# Antibody Fv design against a Chitinophagaceae Rieske domain-containing protein

Target sequence: MDRKDFLKKACGSCAAIALGTFFTSSLLESCKTPALSMSKATPANGSISLPLADFANSDFKLVRVSNYNYDVAVIKQSSGNYIALLLMCTHAGQALTKAGNGYLCPLHGSRFSTTGEVVKGPATDPLEHLEIKIENQNLLVKLDPDYYS

Starting Fv, numbered sequentially along each chain: VH: DVQLQESGPSLVKPSQTLSLTCSVTGDSIRYRPWSWIRKFPGNRLEYMGFVSHIGRTYYNPSLKSRISITRDTSKNQYYLDLNSVTTEDTATYYCANRNFYYWGQGTLVTVSA VL: DIVLTQSPATLSVTPGNSVSLSCRASQSLYISIHWYQQKSHESPRLLIKYIDSLVSGIPSRFSGSGSGTDFTLSINSVETEDFGMYFCQQDLQRLRTFGGGTKLEIK

A model of the two together, with the target as the first chain:
């Protein structure tokens, strides 16, 4: 299935409406529900910055980083501490995708838990943790300059 | 435990190519960048560049026309080639991981006629 | 290039005393500064990462501080094994640069 066919199936008001009446405004809202919610961040001064307020009602943030080879996941732990994960497979460096309660390497099928532990090989090492500092009610996540695209 | 070991000649003549090997154990070079750094007489450290997890490179602009960093993932080794050396390239050469937490022992390379 | 200037070039100290080593950058580094020790005939050893984060296995008498362009490595109660070279290093950019070093020697 190519991207156009997927969008037609996922979004209401498209060709699916012509096939039946059950593709109404309610289906448009349902089509938007499966869309991956991802924050975007632009690096500044070697880091990305996330307001601590973003974690008031959520313990997880998936971040797409501009001009960077990998996404970043930020998790607020029950202790109140934060961890930041580089979403790079530890087997061969493939960019990971969010899948279920964890991350999946599309190249060789490695799987990682939400906190970056290996669930399924061939990867054997946990995901890399990025350095975090808290400054002025923001979470600064240090980016390795080697992975800028 | 991660260990890095440089190997190669200790003496190179001017105008030749300096070639070094870094052998890595305890970690894989497949998924993160690996670097070369040199220390001149007089204690000046210079970052030379890296090879990334997908084989892409970054080189110090002062060296860009002369330097090549390559890797062989099947041997878990990466390499430094520095062309057209002069006596000013006399230094101790180190391999190091991305965050410079692990360093090799260093190898002194003297460039002399 | 980001230039790191370390001072003093040489610092003589009697064991048991405390010292501070300075690193000044040509532009703000934010958190992207690290400190290394290199003893004679040894490879550099990372002491402190990201201004003030002590590396595992490094004695607590070492600490880092600073902001902007001015950073300090402090050694509380210097021990005889602490003598050697100390370097600051920045990784704000891909082109990492090092300071010229401070030699810590016995007074």

All structures and binding outcomes here are computed predictions, untested by experiment.

## Step 1: heavy-chain Arg30Gly, light-chain Ser32Thr

These swaps seemed to hurt predicted binding badly and were dropped. Heavy-chain Arg30 had only grazed the target's His91 and Ala92, and glycine still grazed Ala92. Light-chain Thr32 pressed closer to target Lys142 than serine had, while light-chain Asp91 lost a backbone hydrogen bond to that lysine. These small changes hardly explained so large a loss.

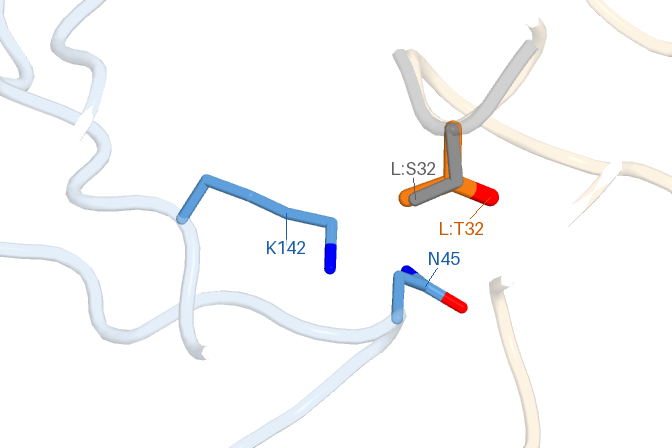
Light-chain Ser32Thr near target Asn45 and Lys142, with the old side chain gray, the new one orange and target residues blue. Here and below, any dashes link polar atoms that lie close in one sampled model; the text follows the consensus of the predictions, so the two can differ.

## Step 2: light-chain Lys49Arg/Asp52Ala/Arg94Leu

Introduced together, these swaps severely compromised predicted affinity and were discarded. The variant could not be docked reliably. Lys49 and Asp52 had formed salt bridges with the target's Glu131 and Lys133, and Arg94 had hydrogen-bonded to the target backbone at Pro145 and Tyr148. Alanine and leucine side chains cannot make such bonds, a plausible cause of the loss.

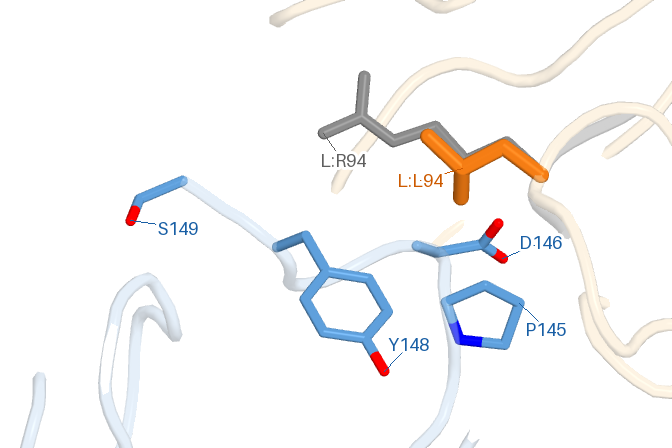
Light-chain Arg94Leu, laid onto the earlier pose, near target Pro145, Asp146 and Tyr148.

## Step 3: heavy-chain Arg30Val/Tyr31Asp

Computed binding was essentially unaltered, so the starting design remained the running best. Val30 made no lasting contact. Tyr31 had lain against the target's Thr90, His91 and Ala92, whereas aspartate only brushed Thr90. Heavy-chain Pro33 and His53 also left target Tyr147, though heavy-chain Asp27 moved away from the like-charged target Asp125. Either that relief offset the lost packing, or this edge contributed little.

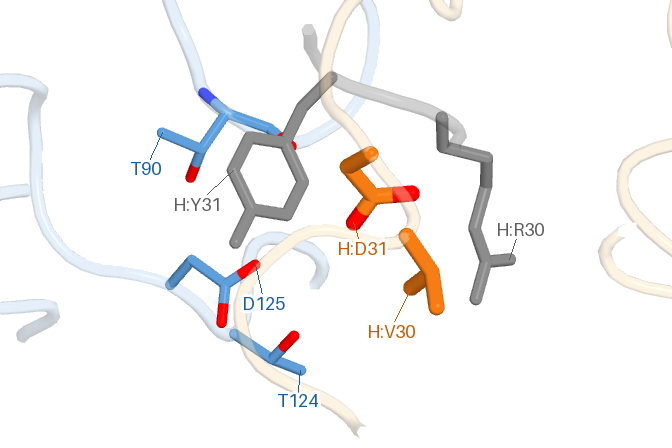
Heavy-chain Arg30Val/Tyr31Asp near target Thr90, Thr124 and Asp125, with the old binder laid onto the new pose.

## Step 4: heavy-chain Pro33Phe/Phe50Lys, light-chain Ser32Tyr

With these swaps in place, the binder was predicted to fall far behind the running best, and they were dropped. No dependable pose emerged. Heavy-chain Pro33 and Phe50 had rested on the target's Tyr147 and Asp146, and light-chain Ser32 had sat at the edge of target Lys142. Two new aromatic rings may have crowded the interface, although the lysine could also have been responsible.

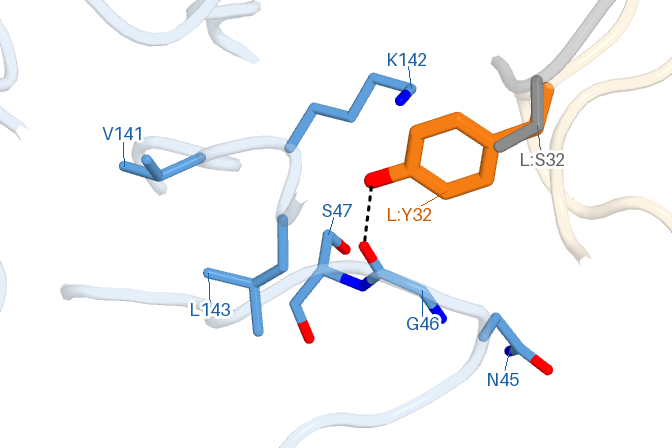
Light-chain Ser32Tyr near target Asn45, Val141, Lys142 and Leu143.

## Step 5: light-chain Tyr50Phe/Ser53Arg

This pair seemed not to matter for predicted binding and was not kept. Phe50 preserved tyrosine's packing on the target's Glu131 and Lys142 but lost a backbone hydrogen bond with target Lys133. Arg53 traded serine's hydrogen bonds to Glu131 and Lys133 for packing and a salt bridge with Glu131. Gains and losses may have cancelled.

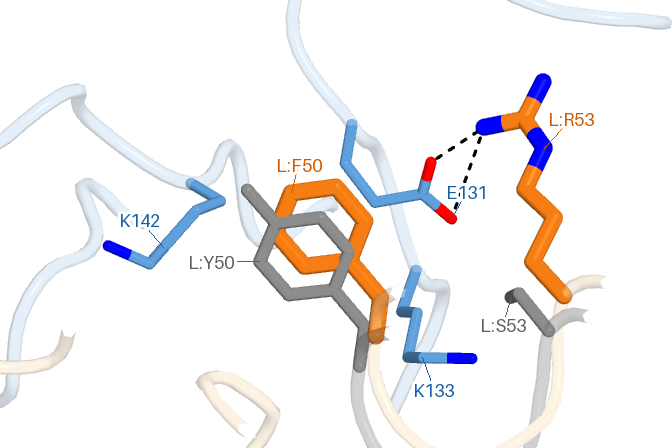
Light-chain Tyr50Phe/Ser53Arg near target Glu131, Lys133 and Lys142.

## Step 6: heavy-chain Pro33Ile, light-chain Ile31Phe

These swaps improved predicted affinity, and the variant became the running best. Heavy-chain Ile33 lay against target Tyr147, as proline had. Light-chain Phe31, in CDR-L1, kept isoleucine's contacts with the target's Lys133 and Lys142 and also reached Leu140. A broad ring plausibly suited this strand surface, where a leucine and the aliphatic stems of two lysines offered nonpolar packing. Heavy-chain Arg98 also gained contact with target Asp146. Light-chain Asp91 lost the same hydrogen bond as in step 1, so that bond appeared dispensable.

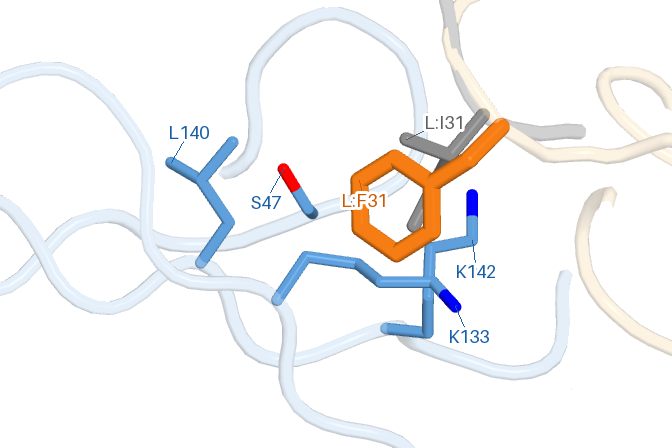
Light-chain Ile31Phe near target Lys133, Leu140 and Lys142.

## Step 7: heavy-chain Arg32Met/Phe50Ser, light-chain Ser53Phe

Computed binding was weaker, and the swaps were set aside. Heavy-chain Met32 lost arginine's hydrogen bond to the target's Thr90 backbone, and heavy-chain Ser50 no longer reached target Asp146. Light-chain Phe53 gave up serine's hydrogen bonds to the target's Glu131 and Lys133 and merely skimmed Glu131. Each swap removed an interaction, so none could be singled out.

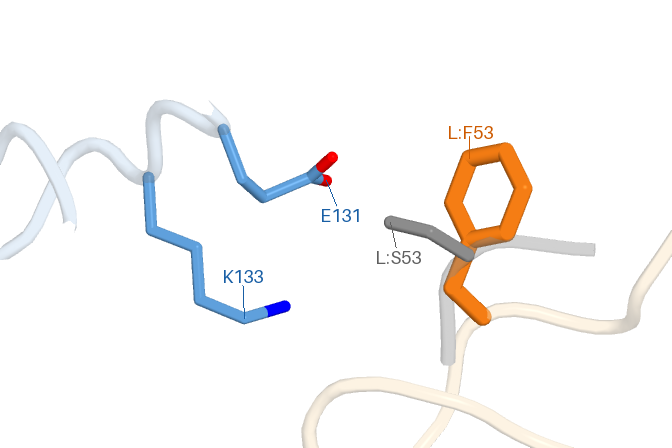
Light-chain Ser53Phe near target Glu131 and Lys133.

## Step 8: heavy-chain Tyr31Arg, light-chain Tyr30Leu

With this pair in place, the modelled binder underperformed the running best, which stood. Heavy-chain Arg31 left the target's His91 and Ala92 for a hydrogen bond to Thr124 and a salt bridge with Asp125, but heavy-chain Asp27 came near Asp125 again. Light-chain Leu30 lost tyrosine's hydrogen bond to target Asn45, while packing there and on Leu140. The new salt bridge apparently did not repay these costs.

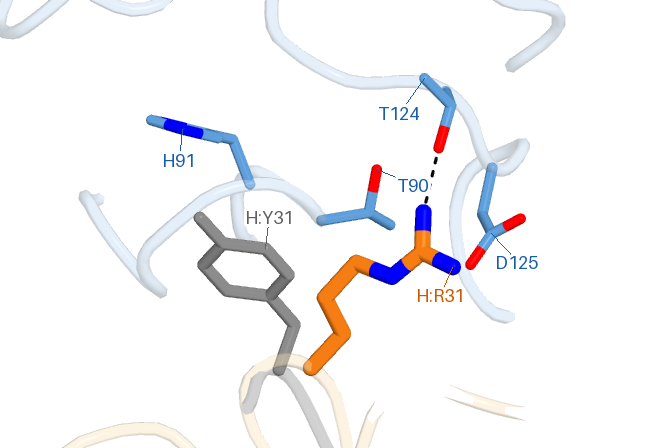
Heavy-chain Tyr31Arg near target His91, Thr124 and Asp125, with the old binder laid onto the new pose.

## Step 9: heavy-chain Ile33Val, light-chain Phe31Leu/Leu92Phe

These swaps seemed to hurt predicted binding greatly and were dropped. Heavy-chain Val33 still touched target Tyr147, and light-chain Phe92 still touched target Asn45. Light-chain Leu31, however, kept only the target's Lys133, losing Leu140 and Lys142, and light-chain Arg96 lost its salt bridge with target Asp144. The shrunken patch was consistent with a preference for phenylalanine at light-chain 31, without proving it.

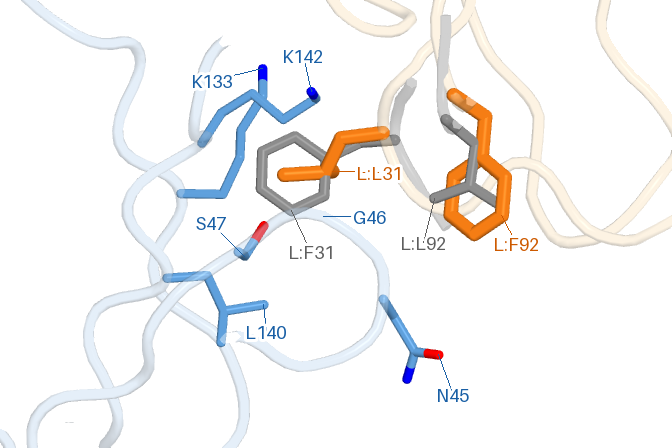
Light-chain Phe31Leu/Leu92Phe near target Asn45, Lys133, Leu140 and Lys142.

## Step 10: light-chain Ser32Arg/Asp91Tyr/Leu92Ala

Once introduced, these swaps sharply compromised predicted affinity, and none was kept. The binding pose became uncertain. In the running best, Ser32 had hydrogen-bonded to target Lys142, Asp91 had grazed target Pro145, and Leu92 had covered target Asn45. Adding a bulky positive residue beside Lys142 while removing a nearby acid probably made a poor fit in both shape and charge.

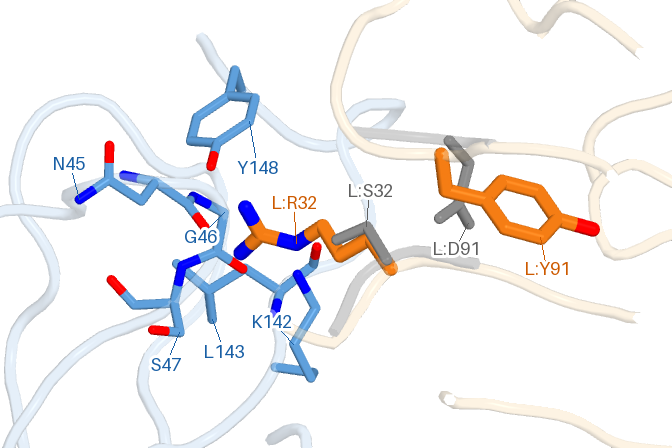
Light-chain Ser32Arg/Asp91Tyr, laid onto the earlier pose, near target Asn45, Lys142 and Tyr148.

## Step 11: heavy-chain Arg32Tyr, light-chain Tyr30Asp/Lys49Asn

Computed binding was much weaker, and the running best was unchanged. Heavy-chain Tyr32 lost the hydrogen bond to the target's Thr90 backbone, and light-chain Asn49 lost a faint contact with target Glu131. Light-chain Asp30 abandoned target Asn45 and sat near target Glu135, where repulsion between the acids was a likely penalty. The bridge from light-chain Arg96 to target Asp144 also disappeared.

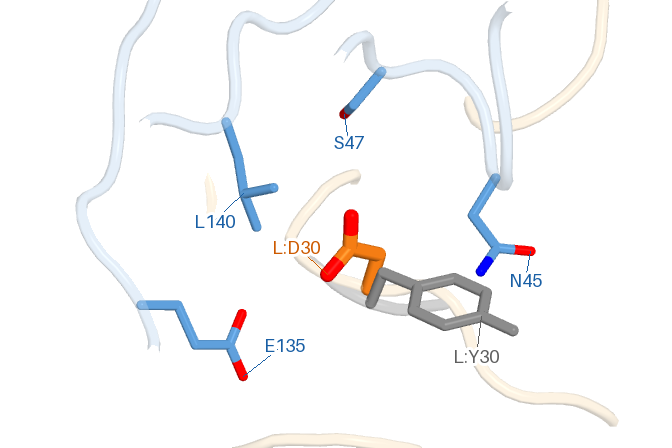
Light-chain Tyr30Asp near target Asn45, Glu135 and Leu140, with the old binder laid onto the new pose.

## Step 12: heavy-chain Arg98His, light-chain Tyr30Met

With these swaps, the binder was predicted to trail the running best, so they were discarded. Heavy-chain Arg98, in CDR-H3, had formed salt bridges with the target's Glu128 and Asp144 and had also contacted Asp146 and Tyr147. Histidine, shorter and mostly neutral, managed only a hydrogen bond to Asp144, which probably explained much of the loss. Light-chain Met30 stayed against target Asn45 without tyrosine's hydrogen bond.

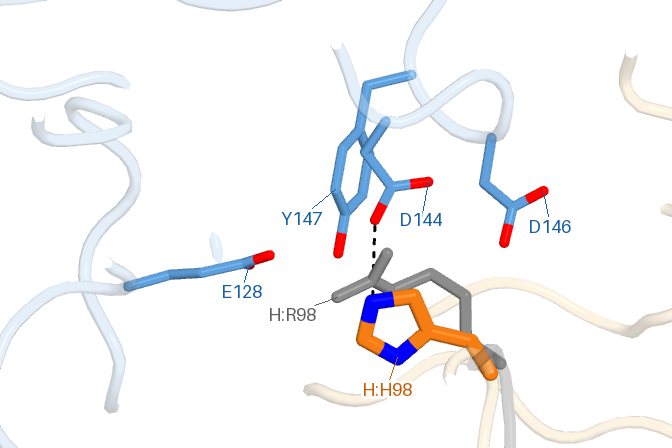
Heavy-chain Arg98His near target Glu128, Asp144, Asp146 and Tyr147.

## Step 13: heavy-chain Arg32Lys, light-chain Tyr30Leu/Leu92Val

This set seemed to help predicted binding and became the running best. Heavy-chain Lys32 lost arginine's bond to target Thr90, while light-chain Leu30 and Val92 both stayed against target Asn45, though tyrosine's hydrogen bond was gone. The gains lay elsewhere: heavy-chain Ile33 reached target Asp146, and light-chain Phe31 and Ser32 packed against the target's Glu131 and Lys142, respectively. Smaller side chains may have let the loops settle closer, but the contacts gave no clear explanation. Tyr30Leu had also been in step 8, so its worth could not be judged apart from its partners.

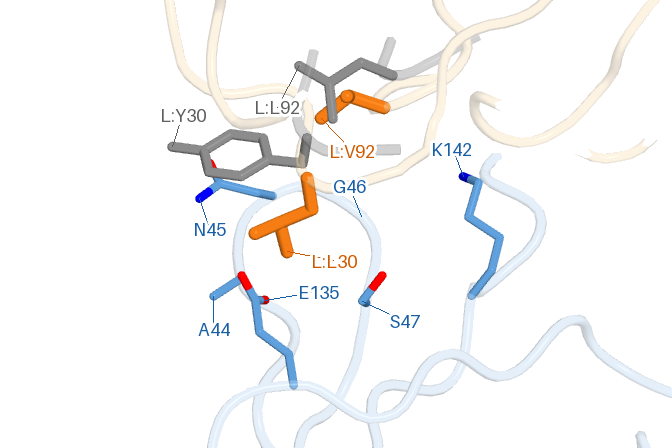
Light-chain Tyr30Leu/Leu92Val near target Asn45, Glu135 and Lys142.

## Step 14: heavy-chain Asn99Lys, light-chain Ser53Lys/Arg94Lys

Introduced together, these swaps improved predicted affinity and were kept. Heavy-chain Asn99 had made no stable contact, whereas lysine formed a salt bridge with target Glu128. Light-chain Lys53 turned serine's faint contacts into a salt bridge with target Glu131. Light-chain Lys94 kept arginine's packing on target Pro145 and added packing and a hydrogen bond to the backbone at Tyr148. Better charge pairing was a likely cause, though a similar Glu131 bridge had brought no net gain in step 5.

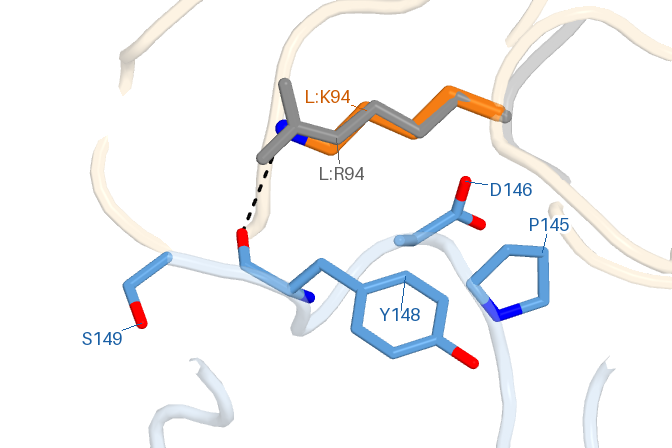
Light-chain Arg94Lys near target Pro145, Asp146 and Tyr148.

## What the predictions favor

The best design combined the swaps from steps 6, 13 and 14. It had a confidently modelled interface and was predicted to bind far better than the start.

Final Fv: VH: DVQLQESGPSLVKPSQTLSLTCSVTGDSIRYKIWSWIRKFPGNRLEYMGFVSHIGRTYYNPSLKSRISITRDTSKNQYYLDLNSVTTEDTATYYCANRKFYYWGQGTLVTVSA VL: DIVLTQSPATLSVTPGNSVSLSCRASQSLLFSIHWYQQKSHESPRLLIKYIDKLVSGIPSRFSGSGSGTDFTLSINSVETEDFGMYFCQQDVQKLRTFGGGTKLEIK

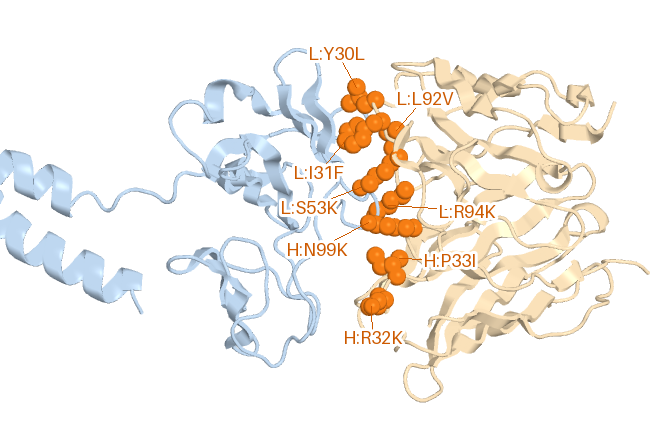
The final complex, with the target pale blue, the binder pale orange and side chains that differ from the start as orange spheres.

Because swaps always came in groups, preferences at single positions remain inferences. The predictions favored long, positive side chains facing the target's acids: heavy-chain Arg98 at Glu128 and Asp144, heavy-chain Lys99 at Glu128, light-chain Lys53 at Glu131 and light-chain Arg96 at Asp146. The target's Lys133 and Lys142 were matched by light-chain Asp52 and Asp91, and its Tyr148 backbone by a hydrogen-bond donor at light-chain 94.

Aromatic rings at light-chain 31 and 50 suited the target surface around Glu131 and Lys142, with Phe31 extending to Lys133 and Leu140. Heavy-chain Ile33 and Phe50 supplied nonpolar packing on the target's Asp146–Tyr147 loop, and modest aliphatic residues at light-chain 30 and 92 covered target Asn45.

The predictions went against designs that enlarged light-chain Ser32, put an acid at light-chain 30, shrank light-chain Phe31 or heavy-chain Phe50, or removed the charges at heavy-chain 98 or light-chain 52, 91 and 94.